# Shaping a nanobody around an arginine of DltD

An arginine sits in the middle of this binding site, on a strand of protein DltD from Aeribacillus, with aromatic and acidic residues nearby. The binder is a nanobody, changed one or two residues at a time. All structures and outcomes here are computed, so even the plausible ones remain unmeasured predictions.

Target sequence: MDILLEERENQTIYFYCIASNDYRYDLAVIFSNQFFGKAMVMSLQTERFMLMCKEDIDKEEIWADKLGIHCTDTEQCKDFFRTILTNHHLAEQY

Starting nanobody: QVQLQESGGGLVQAGESLRLSCAASGGTSSLFMMGWFRQAPGKEREFVASINVLFGLTYAMDFVKGRFTISRDNSKNTLYLQMNSLKPEDTAVYYCAATTRRETSLSDKAYDYWGQGTQVTVSS

Predicted starting complex, target first:
């Protein structure tokens, strides 16, 4: 078996624990040139991920089940996702 | 089968510190989450803090945030709870708990393995 394509990059993986009164969510977030401006958001509980941009945040049906986010927490998670996408933009400027 | 044994409880005065230990043995390589719960007399058992065993991510409830610190020594398979600035309302039996399930819930029902508990008593 041959490797037909190999590409490498050097990126920071951001680990977050976010919680409500009833649940904690352990997330890993990766930014890559291969994701065309989206962030890879992975749940350490579900071992599932999605590629997220700011336009996806308000569409909880796209991410809530994959990330194991309980329906009572979806609005708080939207605020979190807005924050991390904004903070990544600021970190890239520095 | 995972077995948990707490130690380090005792009687202290308000404002003092204690460190609880929980020794884990058995099939510990598949653990996902470990945590501390407490139960005061006549109260329901309540979540205190937890640590993701795989990634070391911690969370503690607001009523102990800044005072209690959860940590784990992977080489000794030992969970710790450092309890600072203790208050009489922290008086309870403290339980170590663990699970192999990939749960998001903070409920004690998410945890399959339990220690026998250690008493912490904080006098005014």
């Amino acid at each position: 078996m041959d490797i037909l394509l190999e590409e490498r990059e050097n990126q920071t993986i951001y680990f977050y624990c976010i919680a409500s009164n009833d649940y904690r969510y352990d997330l890993a977030v990766i930014f890559s040139n291969q994701f065309f401006g989206k962030a890879m958001v992975m749940s350490l509980q579900t071992e599932r991920f999605m590629l997220m941009c700011k336009e996806d945040i308000d569409k909880e049906e796209i991410w809530a089940d994959k990330l194991g986010i309980h329906c009572t927490d979806t609005e708080q998670c939207k605020d979190f996702f807005r924050t991390i996408l904004t903070n990544h933009h600021l970190a890239e400027q520095y | 089968q995972v077995q948990l044994q707490e130690s380090g409880g005792g009687l202290v005065q308000a404002g003092e510190s204690l460190r609880l230990s929980c020794a884990a043995s058995g099939g510990t390589s598949s653990l996902f989450m470990m945590g501390w719960f407490r139960q005061a007399p006549g109260k329901e058992r309540e979540f205190v803090a937890s640590i993701n065993v795989l990634f070391g991510l911690t969370y503690a409830m607001d009523f102990v945030k800044g005072r209690f610190t959860i940590s784990r020594d992977n080489s000794k398979n030992t969970l710790y709870l450092q309890m600072n600035s203790l208050k009489p309302e922290d008086t309870a039996v403290y339980y170590c708990a663990a699970t192999t399930r990939r749960e998001t819930s903070l409920s004690d029902k998410a945890y399959d393995y339990w220690g026998q508990g250690t008493q912490v008593t904080v006098s005014s």

Numbering runs sequentially along each chain and follows no antibody scheme. In the starting model, all three of the nanobody's binding loops reach the target. CDR1 meets that arginine, Arg24, along with Leu44 and Gln45. CDR2 lies against Phe15, Ala19, Arg24 and Asp26, while CDR3 follows Asp22 through Tyr25 and extends to Leu44, Gln45 and Glu47. Each mutant is made from the best design so far and compared with it.

## 1. Phe55→Ser and Thr58→Trp

With Phe55→Ser and Thr58→Trp together in CDR2, the mutant scores above the starting design. Phe55 rested on the target's Phe15 and Leu44, and the small serine keeps only Phe15. Trp58, like the threonine before it, just grazes Arg24.

The neighbours adjust too. The binder's Leu57 trades Asp26 for the target's Tyr16 and Cys17, and its Asn52 now rests against Asp26 without a hydrogen bond. The loop may sit better along the strand, though neither change can take the credit alone. Both carry forward.

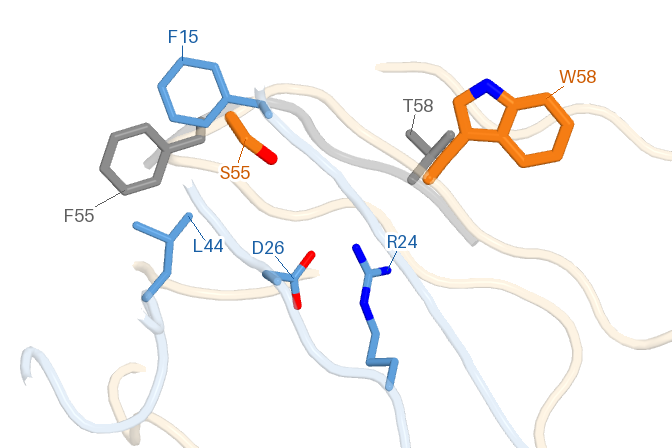
Phe55→Ser and Thr58→Trp near the target's Phe15, Arg24, Asp26 and Leu44, with old side chains in gray, new ones in orange and target residues in blue. Here and below, any dashes link polar atoms that lie close in one sampled model; the text counts only contacts that most of the models share.

## 2. Ser50→Asp

Computed binding goes down sharply with Ser50→Asp. This CDR2 serine hydrogen-bonds to the target's Arg24 through both backbone and side chain. Aspartate keeps the backbone bond and forms a salt bridge, which looks attractive on paper. The contacts don't explain the loss, but a charge in a confined spot may cost more to strip of water than the bridge repays.

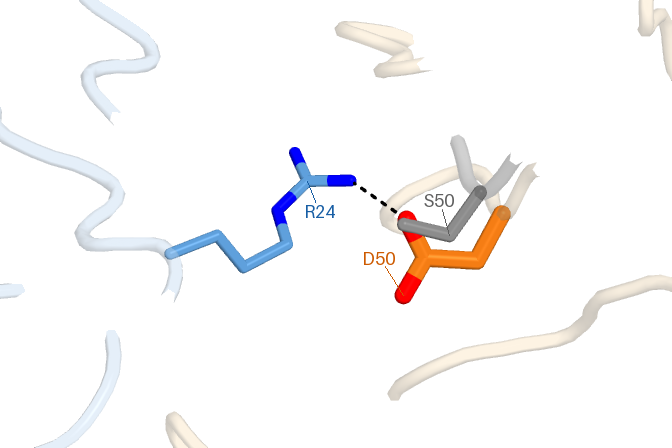
Ser50→Asp beside the target's Arg24.

## 3. Ser50→Gly and Leu106→Pro

Pairing Ser50→Gly with Leu106→Pro ranks far lower, and the complex cannot be modelled reliably. Glycine lacks the hydroxyl that Ser50 offers Arg24. Leu106, in CDR3, packs against the target's Asp22, Tyr23 and Arg24 and shares a backbone hydrogen bond with Asp22. Proline has no backbone NH and restricts the loop's shape, so either change could be responsible.

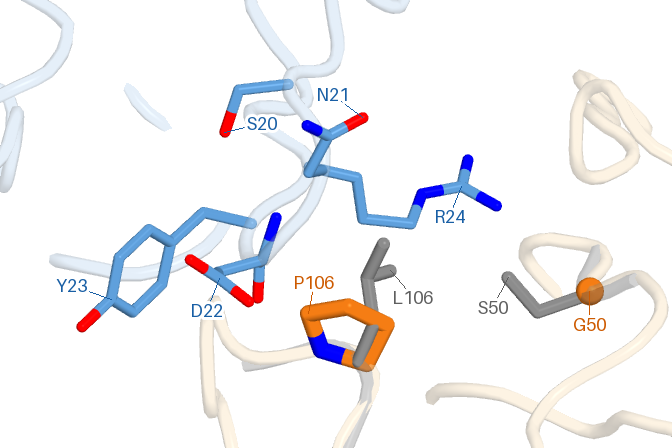
Leu106→Pro and Ser50→Gly, laid onto the earlier design's pose, with target residues Ser20 through Arg24.

## 4. Glu103→Tyr

Glu103→Tyr is predicted to destabilize the complex considerably. Old and new side chains alike only brush the target's Gln45, and the binder's Asn52 regains its hydrogen bond to Asp26. Nothing in these contacts accounts for the drop. Perhaps a bulky ring disturbs how CDR3 holds its shape.

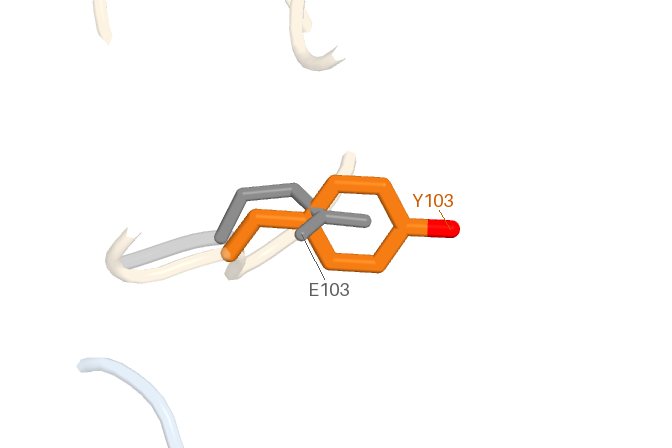
Glu103→Tyr, with no target residue close enough to be drawn.

## 5. Phe32→Met and Leu57→Ser

The mutant carrying Phe32→Met and Leu57→Ser scores far below the best design so far and yields no dependable pose. Phe32, in CDR1, covers the target's Leu44 and Gln45, while Leu57 lies across Phe15, Tyr16 and Cys17. A flexible chain replaces a flat ring, and a small polar group replaces a greasy one. Both could weaken nonpolar packing, and their effects cannot be separated.

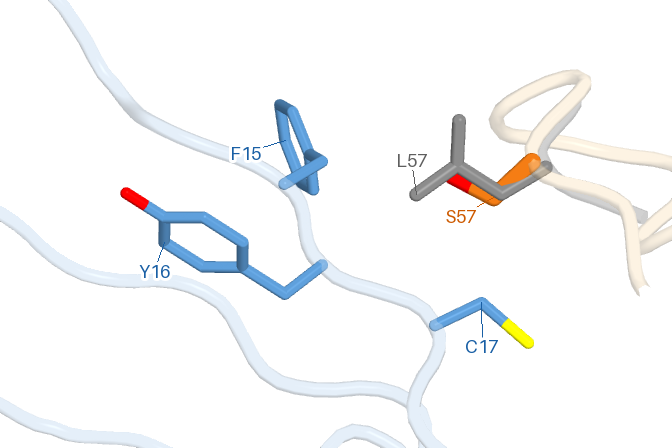
Leu57→Ser beside the target's Phe15, Tyr16 and Cys17.

## 6. Arg102→Gln

After Arg102→Gln, the modelled interface deteriorates severely, leaving no trustworthy placement for the nanobody. This CDR3 arginine forms a salt bridge with the target's Glu47, hydrogen-bonds to the backbone of Leu44 and leans on Gln45. Glutamine can still make hydrogen bonds, but it is shorter and neutral, so the site probably needs arginine's reach, its charge or both.

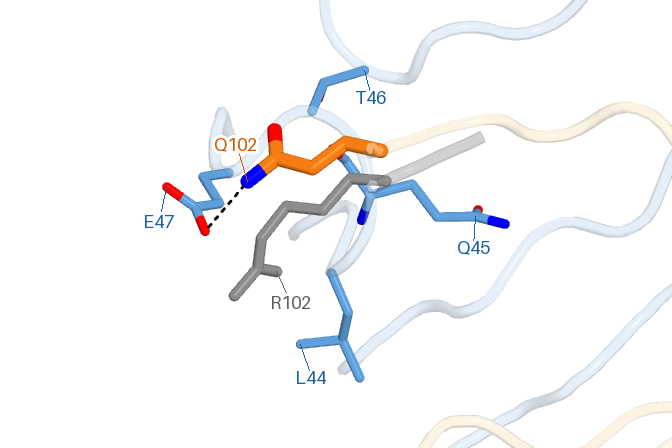
Arg102→Gln with the target's Leu44, Gln45, Thr46 and Glu47.

## 7. Thr104→Phe

Thr104→Phe ranks much lower, with no reliable model of the complex. The binder's threonine nestles among the target's Tyr23, Tyr25 and Gln45 while its backbone pairs with that of Arg24. Adding a ring near tyrosines is tempting, but backbone pairing holds the chains close, and there is probably too little room.

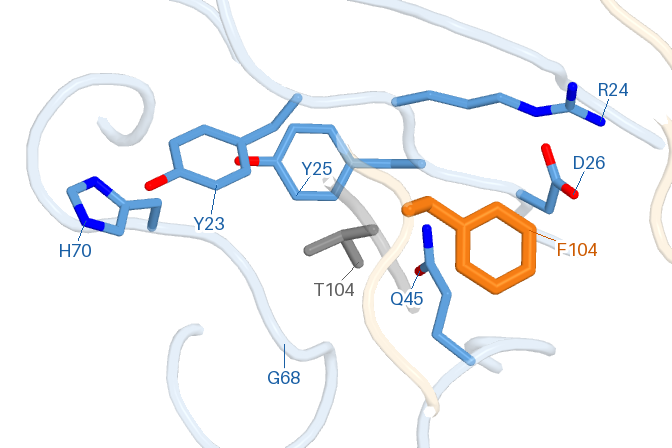
Thr104→Phe among target residues including Tyr23, Arg24, Tyr25 and Gln45.

## 8. Glu103→Ser

Computed binding goes up with Glu103→Ser, and the change carries forward. Serine makes the same glancing contact with the target's Gln45 as glutamate, so no new interaction explains the gain. Shedding a negative charge near the target's Glu47 might help, but tyrosine also removed that charge and fared much worse. Small size, perhaps together with neutrality, fits both results better.

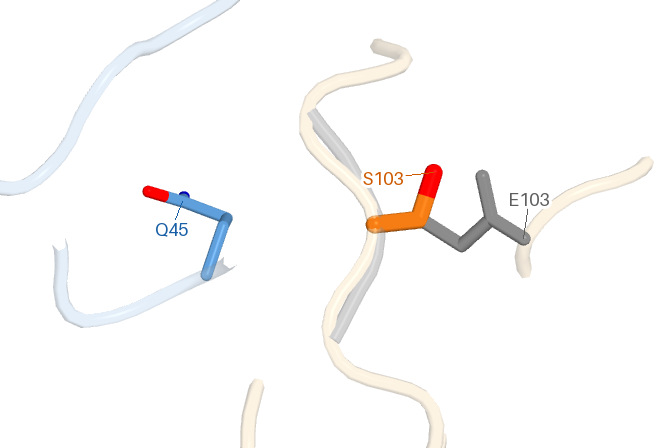
Glu103→Ser near the target's Gln45.

## 9. Leu57→Ile

Leu57→Ile scores about level with the best design so far. Isoleucine keeps the packing against the target's Phe15 and Cys17 and the backbone hydrogen bond to Arg24, but lets go of Tyr16. Elsewhere, the binder's Thr104 gains a hydrogen bond to the target's His70. An aliphatic side chain of the same size seems to serve equally well, and leucine stays.

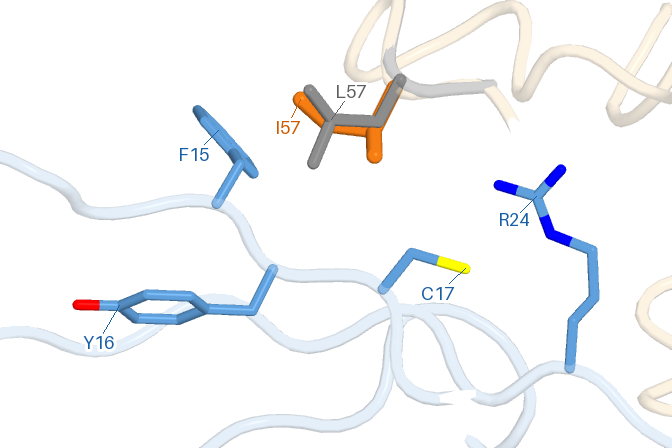
Leu57→Ile with the target's Phe15, Tyr16, Cys17 and Arg24.

## 10. Leu57→Phe

The modelled interface deteriorates with Leu57→Phe. The ring touches the same target residues as leucine, Phe15, Tyr16 and Cys17, and the backbone bond to Arg24 survives. However, the binder's Ser55 loses contact with Phe15, while Asn52 again hydrogen-bonds to Asp26. The larger side chain may nudge CDR2 out of its preferred position.

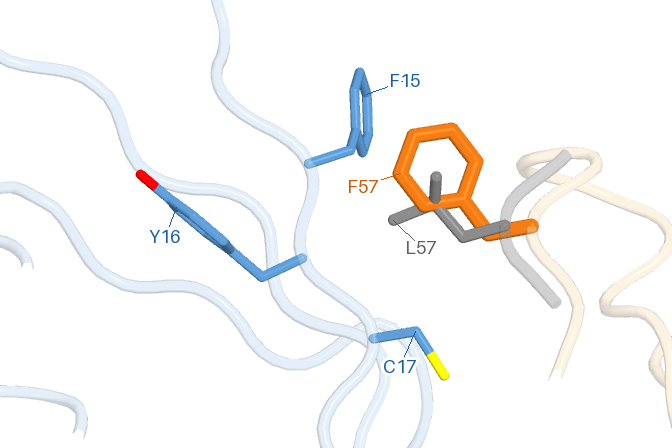
Leu57→Phe against the target's Phe15, Tyr16 and Cys17.

## 11. Ile51→Tyr

Ile51→Tyr leaves computed binding essentially unchanged and is not kept. Either residue makes only marginal contact with the target's Arg24, and the return of the Asn52 hydrogen bond to Asp26 brings no evident benefit. Although it is next to Ser50 in CDR2, this side chain probably points away from the interface.

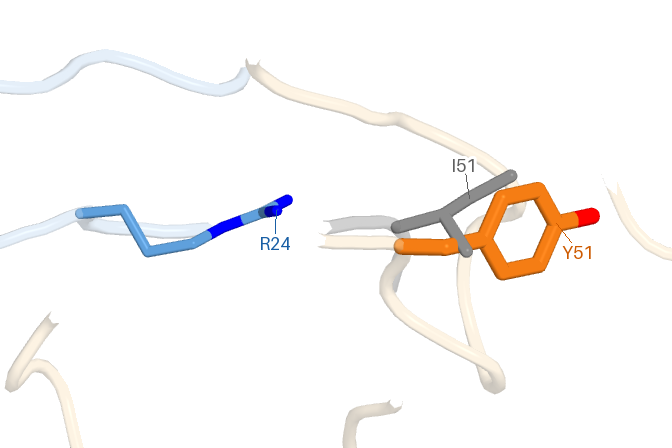
Ile51→Tyr near the target's Arg24.

## 12. Ser50→Gly and Leu57→Phe

Combining Ser50→Gly with Leu57→Phe is predicted to destabilize the complex greatly, and no credible pose emerges. Phe57 alone caused a milder loss and still sat on the target's Phe15, Tyr16 and Cys17, so glycine adds damage in this setting. The likely cause is the missing hydroxyl bond to Arg24, possibly along with a floppier backbone.

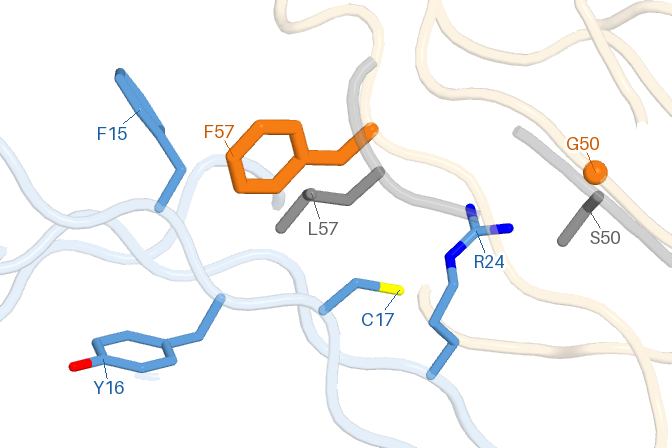
Leu57→Phe and Ser50→Gly with the target's Phe15, Tyr16, Cys17 and Arg24.

## 13. Trp58→Gln

With Trp58→Gln, the mutant ranks about the same, so tryptophan remains. Tryptophan skims the target's Arg24, and glutamine skims Arg24 and Cys17. The big ring evidently adds little. This hints that Phe55→Ser mattered more in the first mutant, although that change is never tested alone.

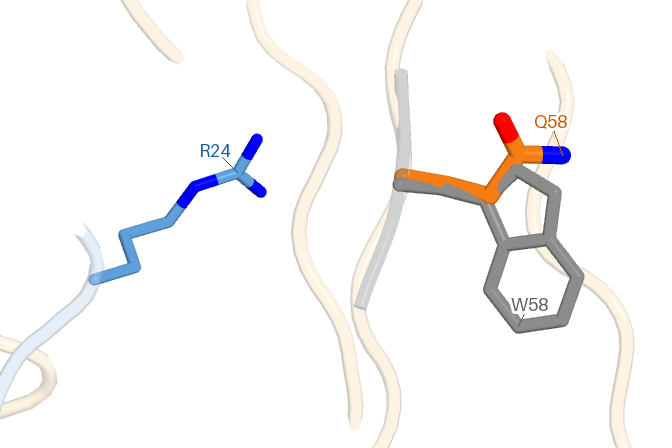
Trp58→Gln near the target's Arg24.

## 14. Met33→Trp

Met33→Trp scores well below the best design so far, a large loss. Methionine, in CDR1, packs against the target's Arg24, and tryptophan spreads onto Asp26 and Gln45 as well. CDR2 shifts in turn: Ser55 leaves Phe15, Leu57 leaves Tyr16, Asn52 swaps packing for a hydrogen bond to Asp26, and Tyr59 meets Arg24. The rigid ring seems to win its contacts by crowding the neighbouring loop.

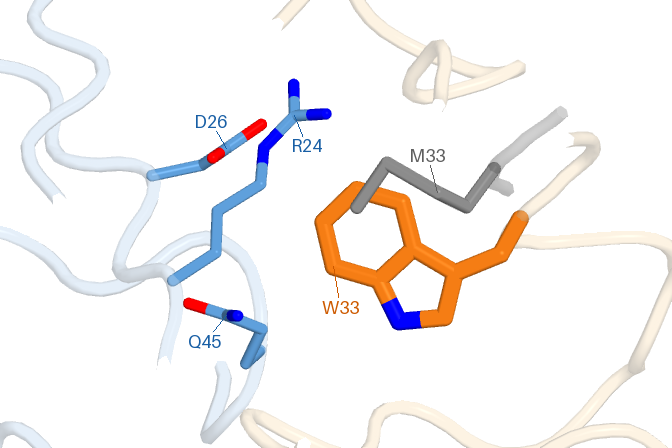
Met33→Trp with the target's Arg24, Asp26 and Gln45.

## 15. Ser55→Ala and Leu106→Tyr

Computed binding goes down steeply when Ser55→Ala accompanies Leu106→Tyr. Ala55 touches the target's Phe15 just as serine did. Tyr106 adds packing against Asn21 and hydrogen bonds to the backbone of Ser20 and Tyr23, but the backbone pairing with Asp22 disappears. Losing that pairing is a plausible cause, though the alanine cannot be cleared.

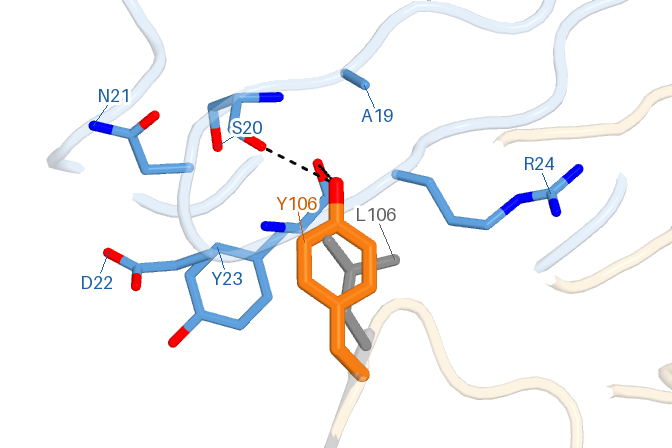
Leu106→Tyr beside target residues Ala19 through Arg24.

## 16. Asn52→Ser

Asn52→Ser makes no appreciable difference to the modelled interface and is not adopted. The binder's asparagine rests on the target's Asp26, whereas the shorter serine scarcely reaches Asp26 or Arg24. This contact appears dispensable, which fits the way the Asn52 hydrogen bond has turned up in both neutral and poorer mutants.

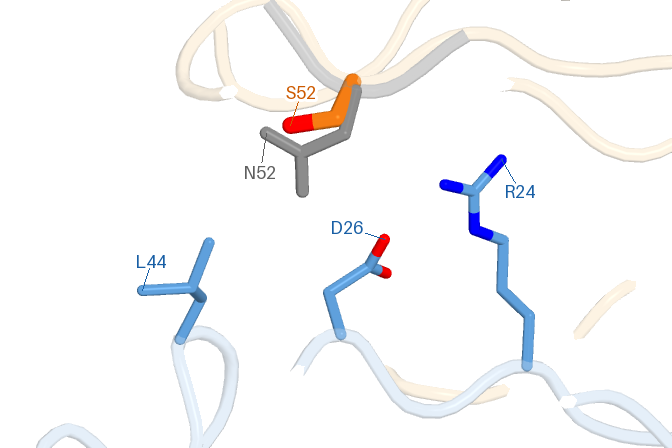
Asn52→Ser near the target's Arg24, Asp26 and Leu44.

## The resulting design

The overall best is mutant 8, carrying Phe55→Ser, Thr58→Trp and Glu103→Ser. It ranks higher than the starting nanobody, and its interface is predicted with moderate confidence.

Final sequence: QVQLQESGGGLVQAGESLRLSCAASGGTSSLFMMGWFRQAPGKEREFVASINVLSGLWYAMDFVKGRFTISRDNSKNTLYLQMNSLKPEDTAVYYCAATTRRSTSLSDKAYDYWGQGTQVTVSS

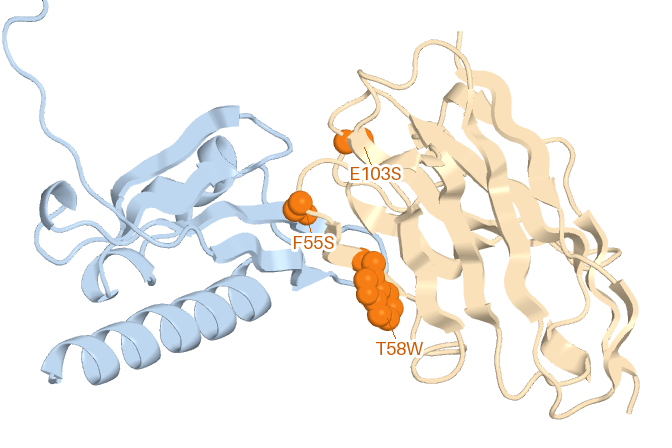
The whole final complex, with the target in pale blue, the binder in pale orange and the side chains that differ from the start as orange spheres.

## What this target wants

The predictions favor a close fit around the target's Arg24, with a small, neutral hydroxyl at binder position 50 and a flexible methionine at 33. In CDR3, they favor Arg102 reaching the target's Glu47 and Leu44 backbone, and a compact Thr104 pairing with the backbone of Arg24. Position 57 suits leucine or isoleucine against the target's Phe15 and Cys17. Phe32 over the target's Leu44 and Leu106 along its Asp22 loop also look worth keeping, though both were changed only in pairs.

At the edges, the models prefer serine at binder position 103 and possibly at 55, while positions 51, 52 and 58 tolerate the alternatives tried. They argue against aspartate at 50, glutamine at 102 and aromatic rings at 33, 57, 103 or 104. On this surface, an added salt bridge or a wider spread of contacts can still mean weaker predicted binding.